The target is the Tox-MPTase3 domain-containing protein from Empedobacter brevis.

Target sequence: MKSIIDIISNSPTLQTLWKNANYVKIKLSVEQKYSRKGLTLNGQVIDELLANSNNEYISHKAFNIELYKAAFSTFSQLAYTIGHEFVHVKHINSGFTLKVYNKMDIGEGKKYLERLAYTWEINFGNSKALDKLRYYE

Starting binder: MSEAEIRALFERKFAELEERLERRLRELAERGLDDEAADAAWLDIPANILTDYFESGAEYDLARGGRLRLRIEREGDEVIIRRIPQ

Computed backbone of the complex, before any changes:
Amino acid sequence: MKSIIDIISNSPTLQTLWKNANYVKIKLSVEQKYSRKGLTLNGQVIDELLANSNNEYISHKAFNIELYKAAFSTFSQLAYTIGHEFVHVKHINSGFTLKVYNKMDIGEGKKYLERLAYTWEINFGNSKALDKLRYYE
Amino acid sequence: MSEAEIRALFERKFAELEERLERRLRELAERGLDDEAADAAWLDIPANILTDYFESGAEYDLARGGRLRLRIEREGDEVIIRRIPQ
């Protein structure tokens, strides 16, 4: 017997998430949320990115995701949003997010990381995420 | 399993669950709850979908490969996912 979370977690990209992370908590909210630019926000990883004095990632074993009302609009959207946020958890937990922010302007780094998460959605079956990829360049 | 076969299987599952979601939303709208009760009932829908177990297809298990064990539990407005060691 499988849950939707089991199925998403067995995506080729996401299988490695659980090698290092032991715990993910998802807080469900009835809030309709928008980004600073007014785009609908479906979810986010709310953990801070931590680094030591040598600018090296300090590993987390536990992560926190918030999901907002728009993520619950359809079952498909809920599934794609969970996987999207899990891509971010994987990148943070591996130190990749910190590496991106160290090598790029932080605004461009955020766009790049979003494109990777939307690419996962496309590969998993969300063809509508192509419009999101174009928005984030 | 081909990408097209995996997508088709997911699309069938999405259609089944979308009908459940739409029915539950319609039932919620008909109950006339106060704001706090309506928020609580609204959160039950995604919480149940995320924690529901449904019949696994052998194609899912074979296409994904490795053995990943997760414990998924609801606690109020939170869904908690723990990796279970092999």
């Amino acid at each position: 017997m499988k849950s939707i979370i089991d199925i998403i977690s067995n995506s080729p990209t996401l299988q490695t998430l659980w090698k290092n992370a032991n715990y993910v908590k998802i807080k469900l909210s009835v809030e309709q949320k928008y980004s600073r630019k007014g785009l609908t926000l479906n979810g986010q990883v709310i953990d801070e990115l931590l680094a030591n004095s040598n600018n090296e990632y300090i590993s987390h074993k536990a992560f926190n995701i918030e999901l907002y009302k728009a993520a619950f609009s359809t079952f498909s959207q809920l599934a794609y949003t969970i996987g999207h946020e899990f891509v971010h958890v994987k990148h943070i937990n591996s130190g990749f997010t910190l590496k991106v922010y160290n090598k790029m302007d932080i605004g461009e780094g955020k766009k790049y990381l979003e494109r990777l998460a939307y690419t996962w959605e496309i590969n998993f079956g969300n063809s509508k995420a192509l419009d999101k990829l174009r928005y984030y360049e | 399993m081909s990408e097209a076969e995996i997508r088709a299987l997911f699309e069938r599952k999405f259609a089944e669950l979308e009908e459940r979601l739409e029915r539950r939303l319609r039932e919620l709208a008909e109950r006339g709850l106060d704001d706090e009760a309506a928020d609580a009932a609204w959160l039950d829908i995604p919480a149940n979908i995320l924690t529901d177990y449904f019949e696994s297809g052998a194609e899912y298990d074979l296409a994904r490969g490795g053995r990943l064990r997760l414990r998924i539990e609801r606690e109020g407005d939170e869904v908690i996912i723990r990796r279970i060691p092999q």

Every structure and outcome here is a computed prediction, with no binding measurements behind it.

The first candidate, with E55Q in the binder's second helix, was predicted to bind more avidly than the starting design. Neither the glutamate nor the glutamine held a steady contact with the target, so local contacts did not explain the gain, though the binder did settle into a different pose. This candidate became the incumbent, the design to beat.

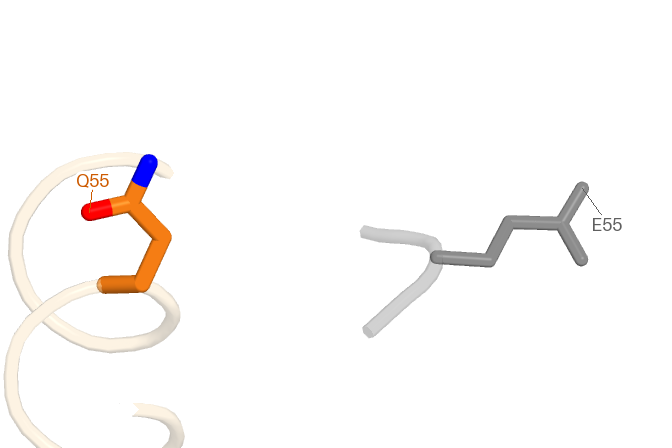
E55Q, with the old binder laid onto the new pose and no target residue near enough to draw; close-ups show the old side chain in gray, the new in orange and target residues in blue. Throughout, dashed lines are the polar contacts of just the one model drawn; a bond that most other predictions lack is treated as absent in the text.

With R64Q, further along the same helix, predicted binding suffered. The pose shifted again, and neither side chain had a lasting partner on the target, leaving no obvious cause. The incumbent kept its arginine.

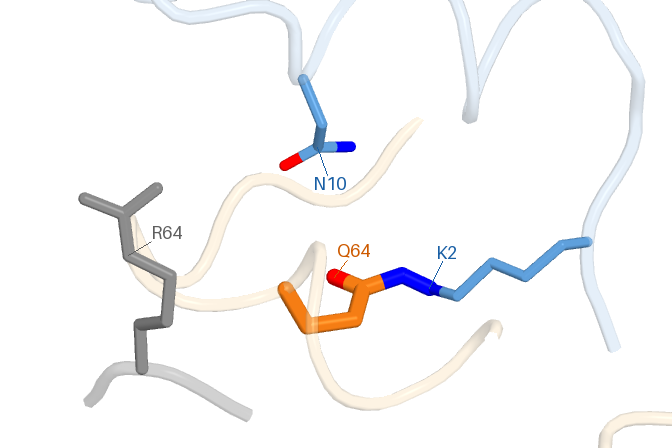
R64Q near target K2 and N10, with the old binder laid onto the new pose.

Carrying W42S+L50M, the binder formed a far weaker predicted interaction than the incumbent, with no reliable placement on the target. In the second helix, W42 had lain against target V30 and K69, and L50 against target I26 and L67. Serine offers little of tryptophan's broad surface, and methionine is more flexible than leucine. Either change could have been responsible, and both were dropped.

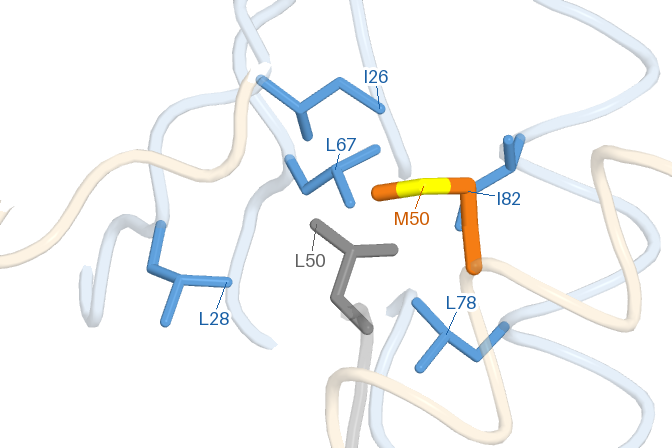
L50M among target I26, L28, L67, L78 and I82.

Relative to the incumbent, I49K greatly weakened the modelled association and was discarded. The isoleucine, also in the second helix, had only grazed target L78, yet with lysine no convincing complex emerged. A charge was probably costly so close to a nonpolar surface, however light the original contact.

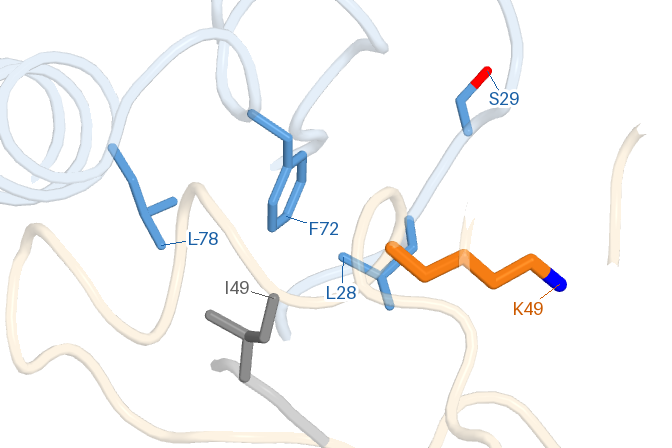
I49K, laid onto the earlier pose, near target L28, S29, F72 and L78.

Given I81E, the binder was expected to bind far worse, and its position on the target became uncertain. I81, in the second strand, had hydrogen-bonded backbone to backbone with target V24 while its side chain rested on target I26. Glutamate can make the same backbone bond, so the likelier problem was a carboxylate against a hydrophobic neighbor. The isoleucine stayed.

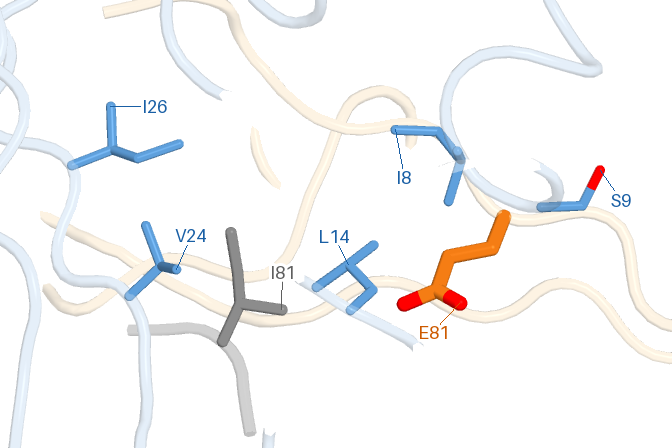
I81E, laid onto the earlier pose, near target I8, S9, L14, V24 and I26.

The L70F variant was likely to bind far less avidly than the incumbent. The leucine, in the first strand, had no steady target contact, whereas the phenylalanine reached target W18, and binder F10 also picked up target I5. These added contacts did not account for the loss, although the larger ring may have disturbed the binder's own packing. The mutation was rejected.

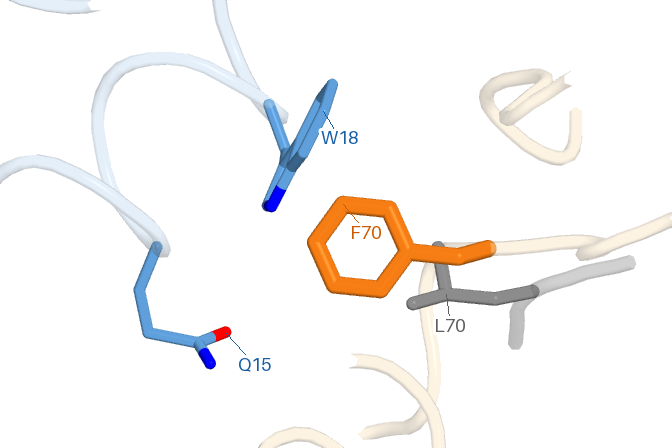
L70F near target Q15 and W18, with the old binder laid onto the new pose.

With G57M, predicted binding improved. The glycine in the second helix had hardly reached target I8, while methionine nestled against I8, T13 and L14 on the target's helices. Binder D39 also gained a salt bridge to target K69. The extra packing may have helped, as may the removal of glycine, which tends to destabilize helices. This candidate became the incumbent.

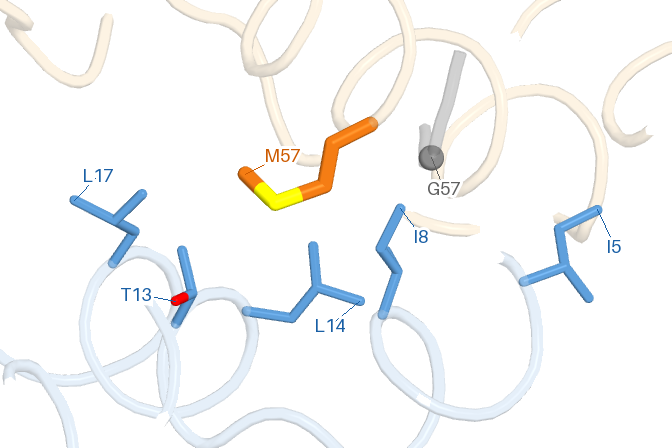
G57M beside target I5, I8, T13, L14 and L17.

Carrying Y60F, the binder roughly matched the incumbent in predicted strength. Both rings sat against target I5 from the second helix, suggesting that the tyrosine's hydroxyl added little. With nothing gained, Y60 remained.

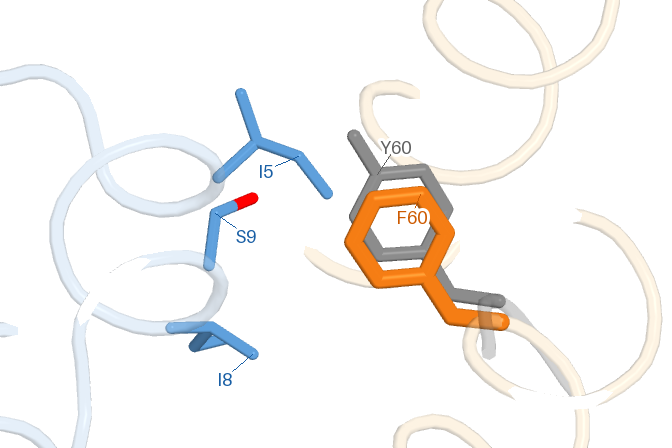
Y60F beside target I5, I8 and S9.

Relative to the incumbent, P46A+L68V strengthened the predicted association. Alanine met the same target residues as proline, L28 and F72, but could supply the backbone hydrogen bond that proline denies a helix. In the binder's loop, valine kept leucine's contact with target W18 and traded target L17 for L14. A more regular second helix or a better loop fit could explain the gain, and both mutations entered the new incumbent.

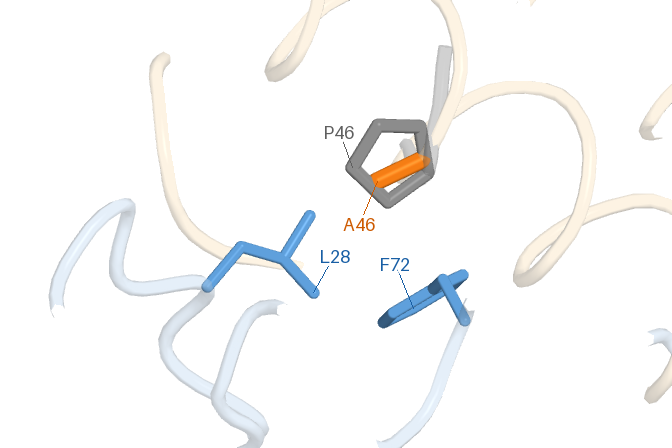
P46A against target L28 and F72.

Given D61Y, the binder was expected to bind much as before. The aspartate in the second helix had touched target L14, and tyrosine added target W18, while binder Y60 gained a hydrogen bond to target S9. However, binder F14 lost target I5 and binder V68 lost target L14. The gains and losses may have cancelled, and the incumbent stood.

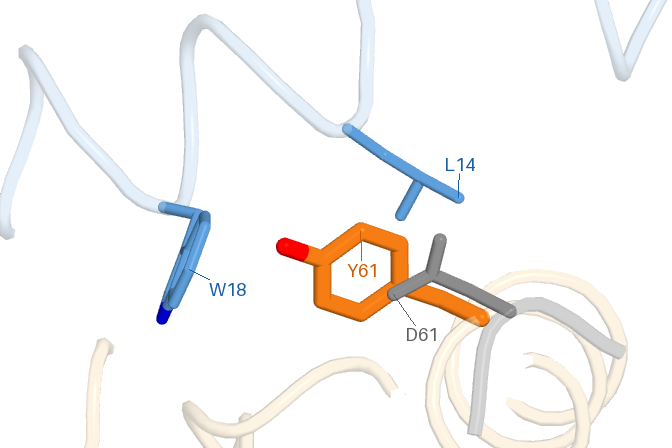
D61Y beside target L14 and W18.

The M57A variant was likely to bind about as well as the incumbent. Methionine's packing on target I8, T13 and L14 dwindled to a brush with I8 and L14, while binder Y60 gained target S9 and binder F14 lost target I4. Since so small a side chain sufficed, the earlier benefit of G57M may have come more from replacing glycine than from methionine's reach. M57 was retained.

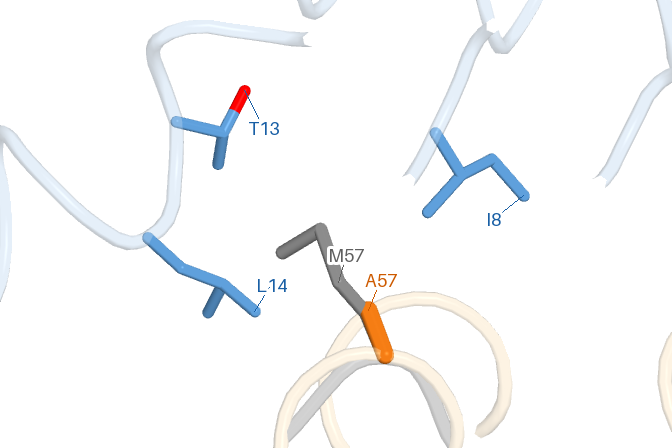
M57A beside target I8, T13 and L14.

With Q86R, at the binder's C-terminus, predicted binding was essentially unaffected. Glutamine had skimmed target W18, and arginine found no steady partner, although binder R83 gained a hydrogen bond to the backbone of target L17. The chain end seemed to contribute little, and the mutation was not kept.

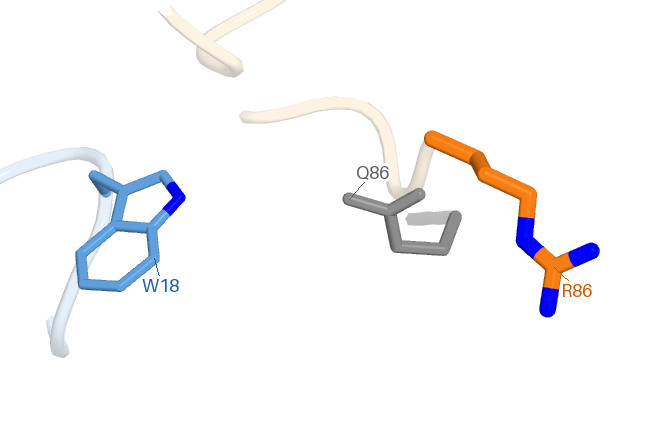
Q86R near target W18.

Carrying E78Y, the binder formed a predicted interaction on a par with the incumbent's. The glutamate in the second strand had lain against target K25 and K27, forming a salt bridge with K25. Tyrosine kept both packing contacts without the charge pair, so that bridge appeared replaceable, perhaps because a ring can lie along lysine's hydrocarbon stem. E78 stayed.

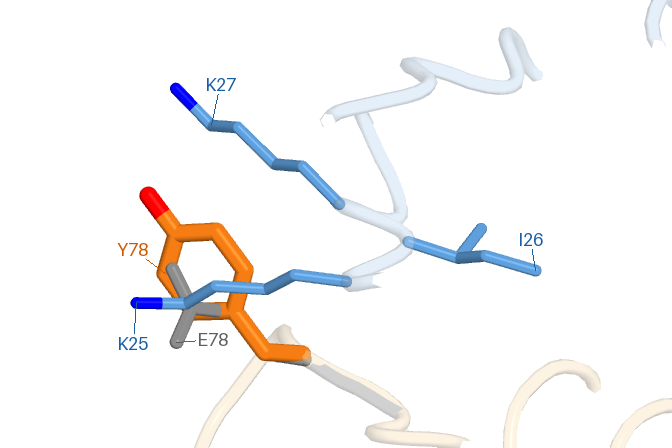
E78Y beside target K25, I26 and K27.

Relative to the incumbent, R67H did not appreciably alter the modelled association. The loop arginine had leaned on target W18, which the shorter histidine scarcely reached. That contact apparently carried little weight, and the incumbent was unchanged.

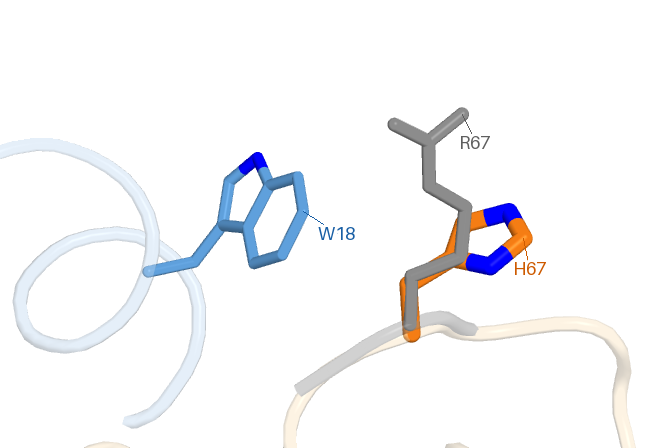
R67H beside target W18.

Given V68L+I80L, the binder was expected to bind about the same, and neither mutation was adopted. The restored loop leucine kept target W18 and swapped L14 back for L17, while L80 in the second strand held target K25 but let go of Y23. Elsewhere, binder D61 lost target L14, binder I81 lost target I26, and binder R83 lost its bond to the target's W18 backbone. Tolerance of leucine at 68 hinted that P46A had driven the earlier paired gain, though the accompanying I80L left this unproven.

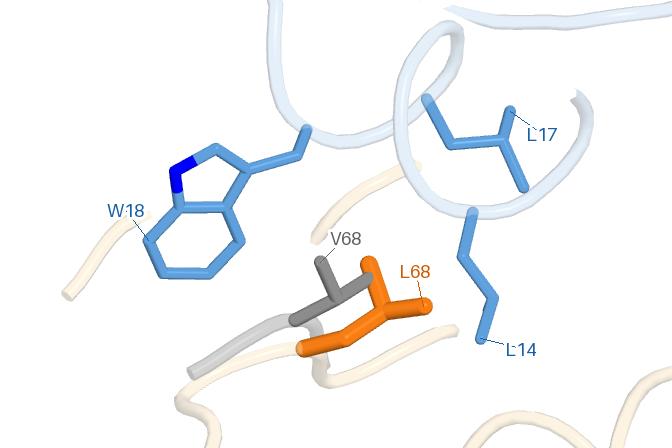
V68L beside target L14, L17 and W18.

The R82V variant was likely to bind about as avidly as the incumbent. Valine, which suits strands, rested on target Y23 as arginine had, suggesting that this contact needed no charge. Binder R83 gained a hydrogen bond to the target's L17 backbone, and binder R7 lost one to target S3. The incumbent held.

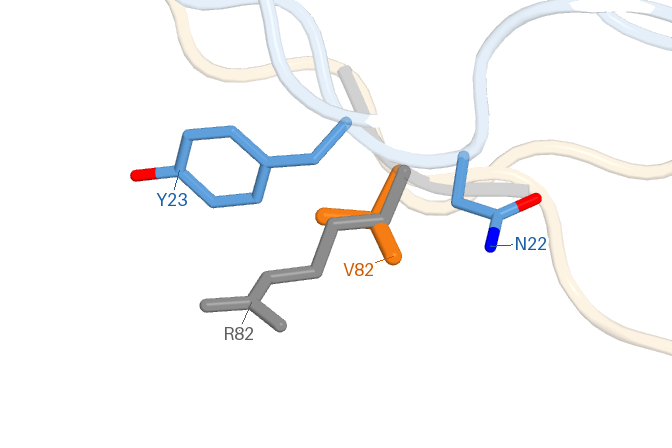
R82V beside target N22 and Y23.

With R64F+D77N, predicted binding hardly moved, and the pair was set aside. R64 had brushed target S9, and phenylalanine made no steady contact. At loop position 77, asparagine lost aspartate's packing on target K27 but preserved the backbone hydrogen bond to target L28. Elsewhere, binder Y60 gained target S9 and binder D61 and R67 reached target Q15, while binder I49 lost target F75 and binder F54 and M57 lost target T13. These rearrangements may have offset one another.

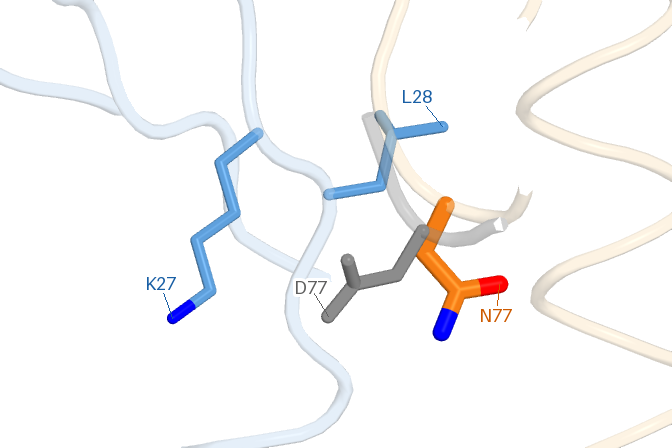
D77N beside target K27 and L28.

Carrying R82K, the binder again about equalled the incumbent in predicted strength. Lysine lay on target Y23, and binder R83 gained a hydrogen bond to the target's L17 backbone. Arginine, valine and lysine thus all seemed to offer the ring enough hydrocarbon surface. R82 was kept.

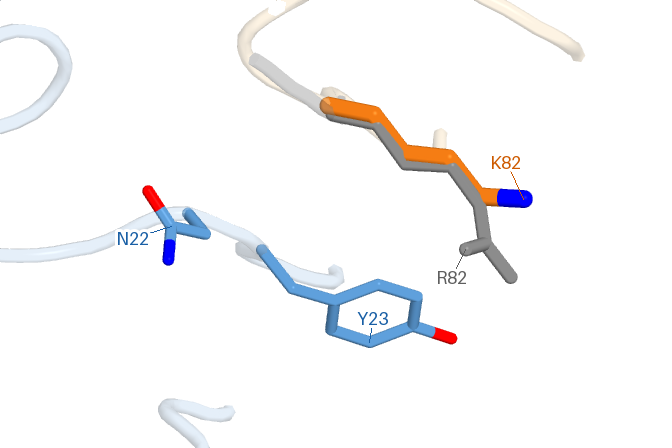
R82K beside target N22 and Y23.

The best design overall combined E55Q+G57M+P46A+L68V. It was predicted to bind far better than the start, with a confidently modelled interface.

Final binder: MSEAEIRALFERKFAELEERLERRLRELAERGLDDEAADAAWLDIAANILTDYFQSMAEYDLARGGRVRLRIEREGDEVIIRRIPQ

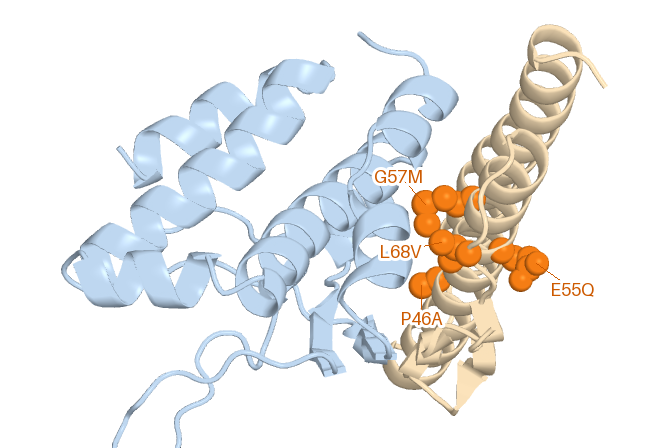
The final complex, with the target in pale blue, the binder in pale orange and the side chains that differ from the start as orange spheres.

For this target, the predictions favor a binder that pairs with its strand and covers the neighboring hydrophobic surface. Binder positions 77, 79, 81 and 83 made backbone hydrogen bonds to target L28, I26, V24 and N22. Along that strand, position 81 appears to need a nonpolar side chain such as isoleucine, whereas 78 and 82 accepted both charged and uncharged residues.

The binder's helices supplied most of the packing. F14, L17, E18 and L21 gathered around target F75, and W42, L43 and A46 covered target L28, V30 and F72. I49, L50, Y53 and F54 continued across target F75, I26, I82 and F86. The models favor keeping these largely nonpolar faces, including W42 and L50, though those two were only tested together and many of their neighbors were never varied. They also favor helix-friendly residues, with methionine or alanine at 57 and probably alanine at 46, along with glutamine at 55 and valine or leucine at 68 against target W18.

The changes to avoid, as modelled, are lysine at 49, glutamate at 81, phenylalanine at 70, glutamine at 64 and the W42S+L50M pair. Adding contacts around the rim brought no dependable gain, so the predictions put an intact hydrophobic patch, strand pairing and well-formed helices first.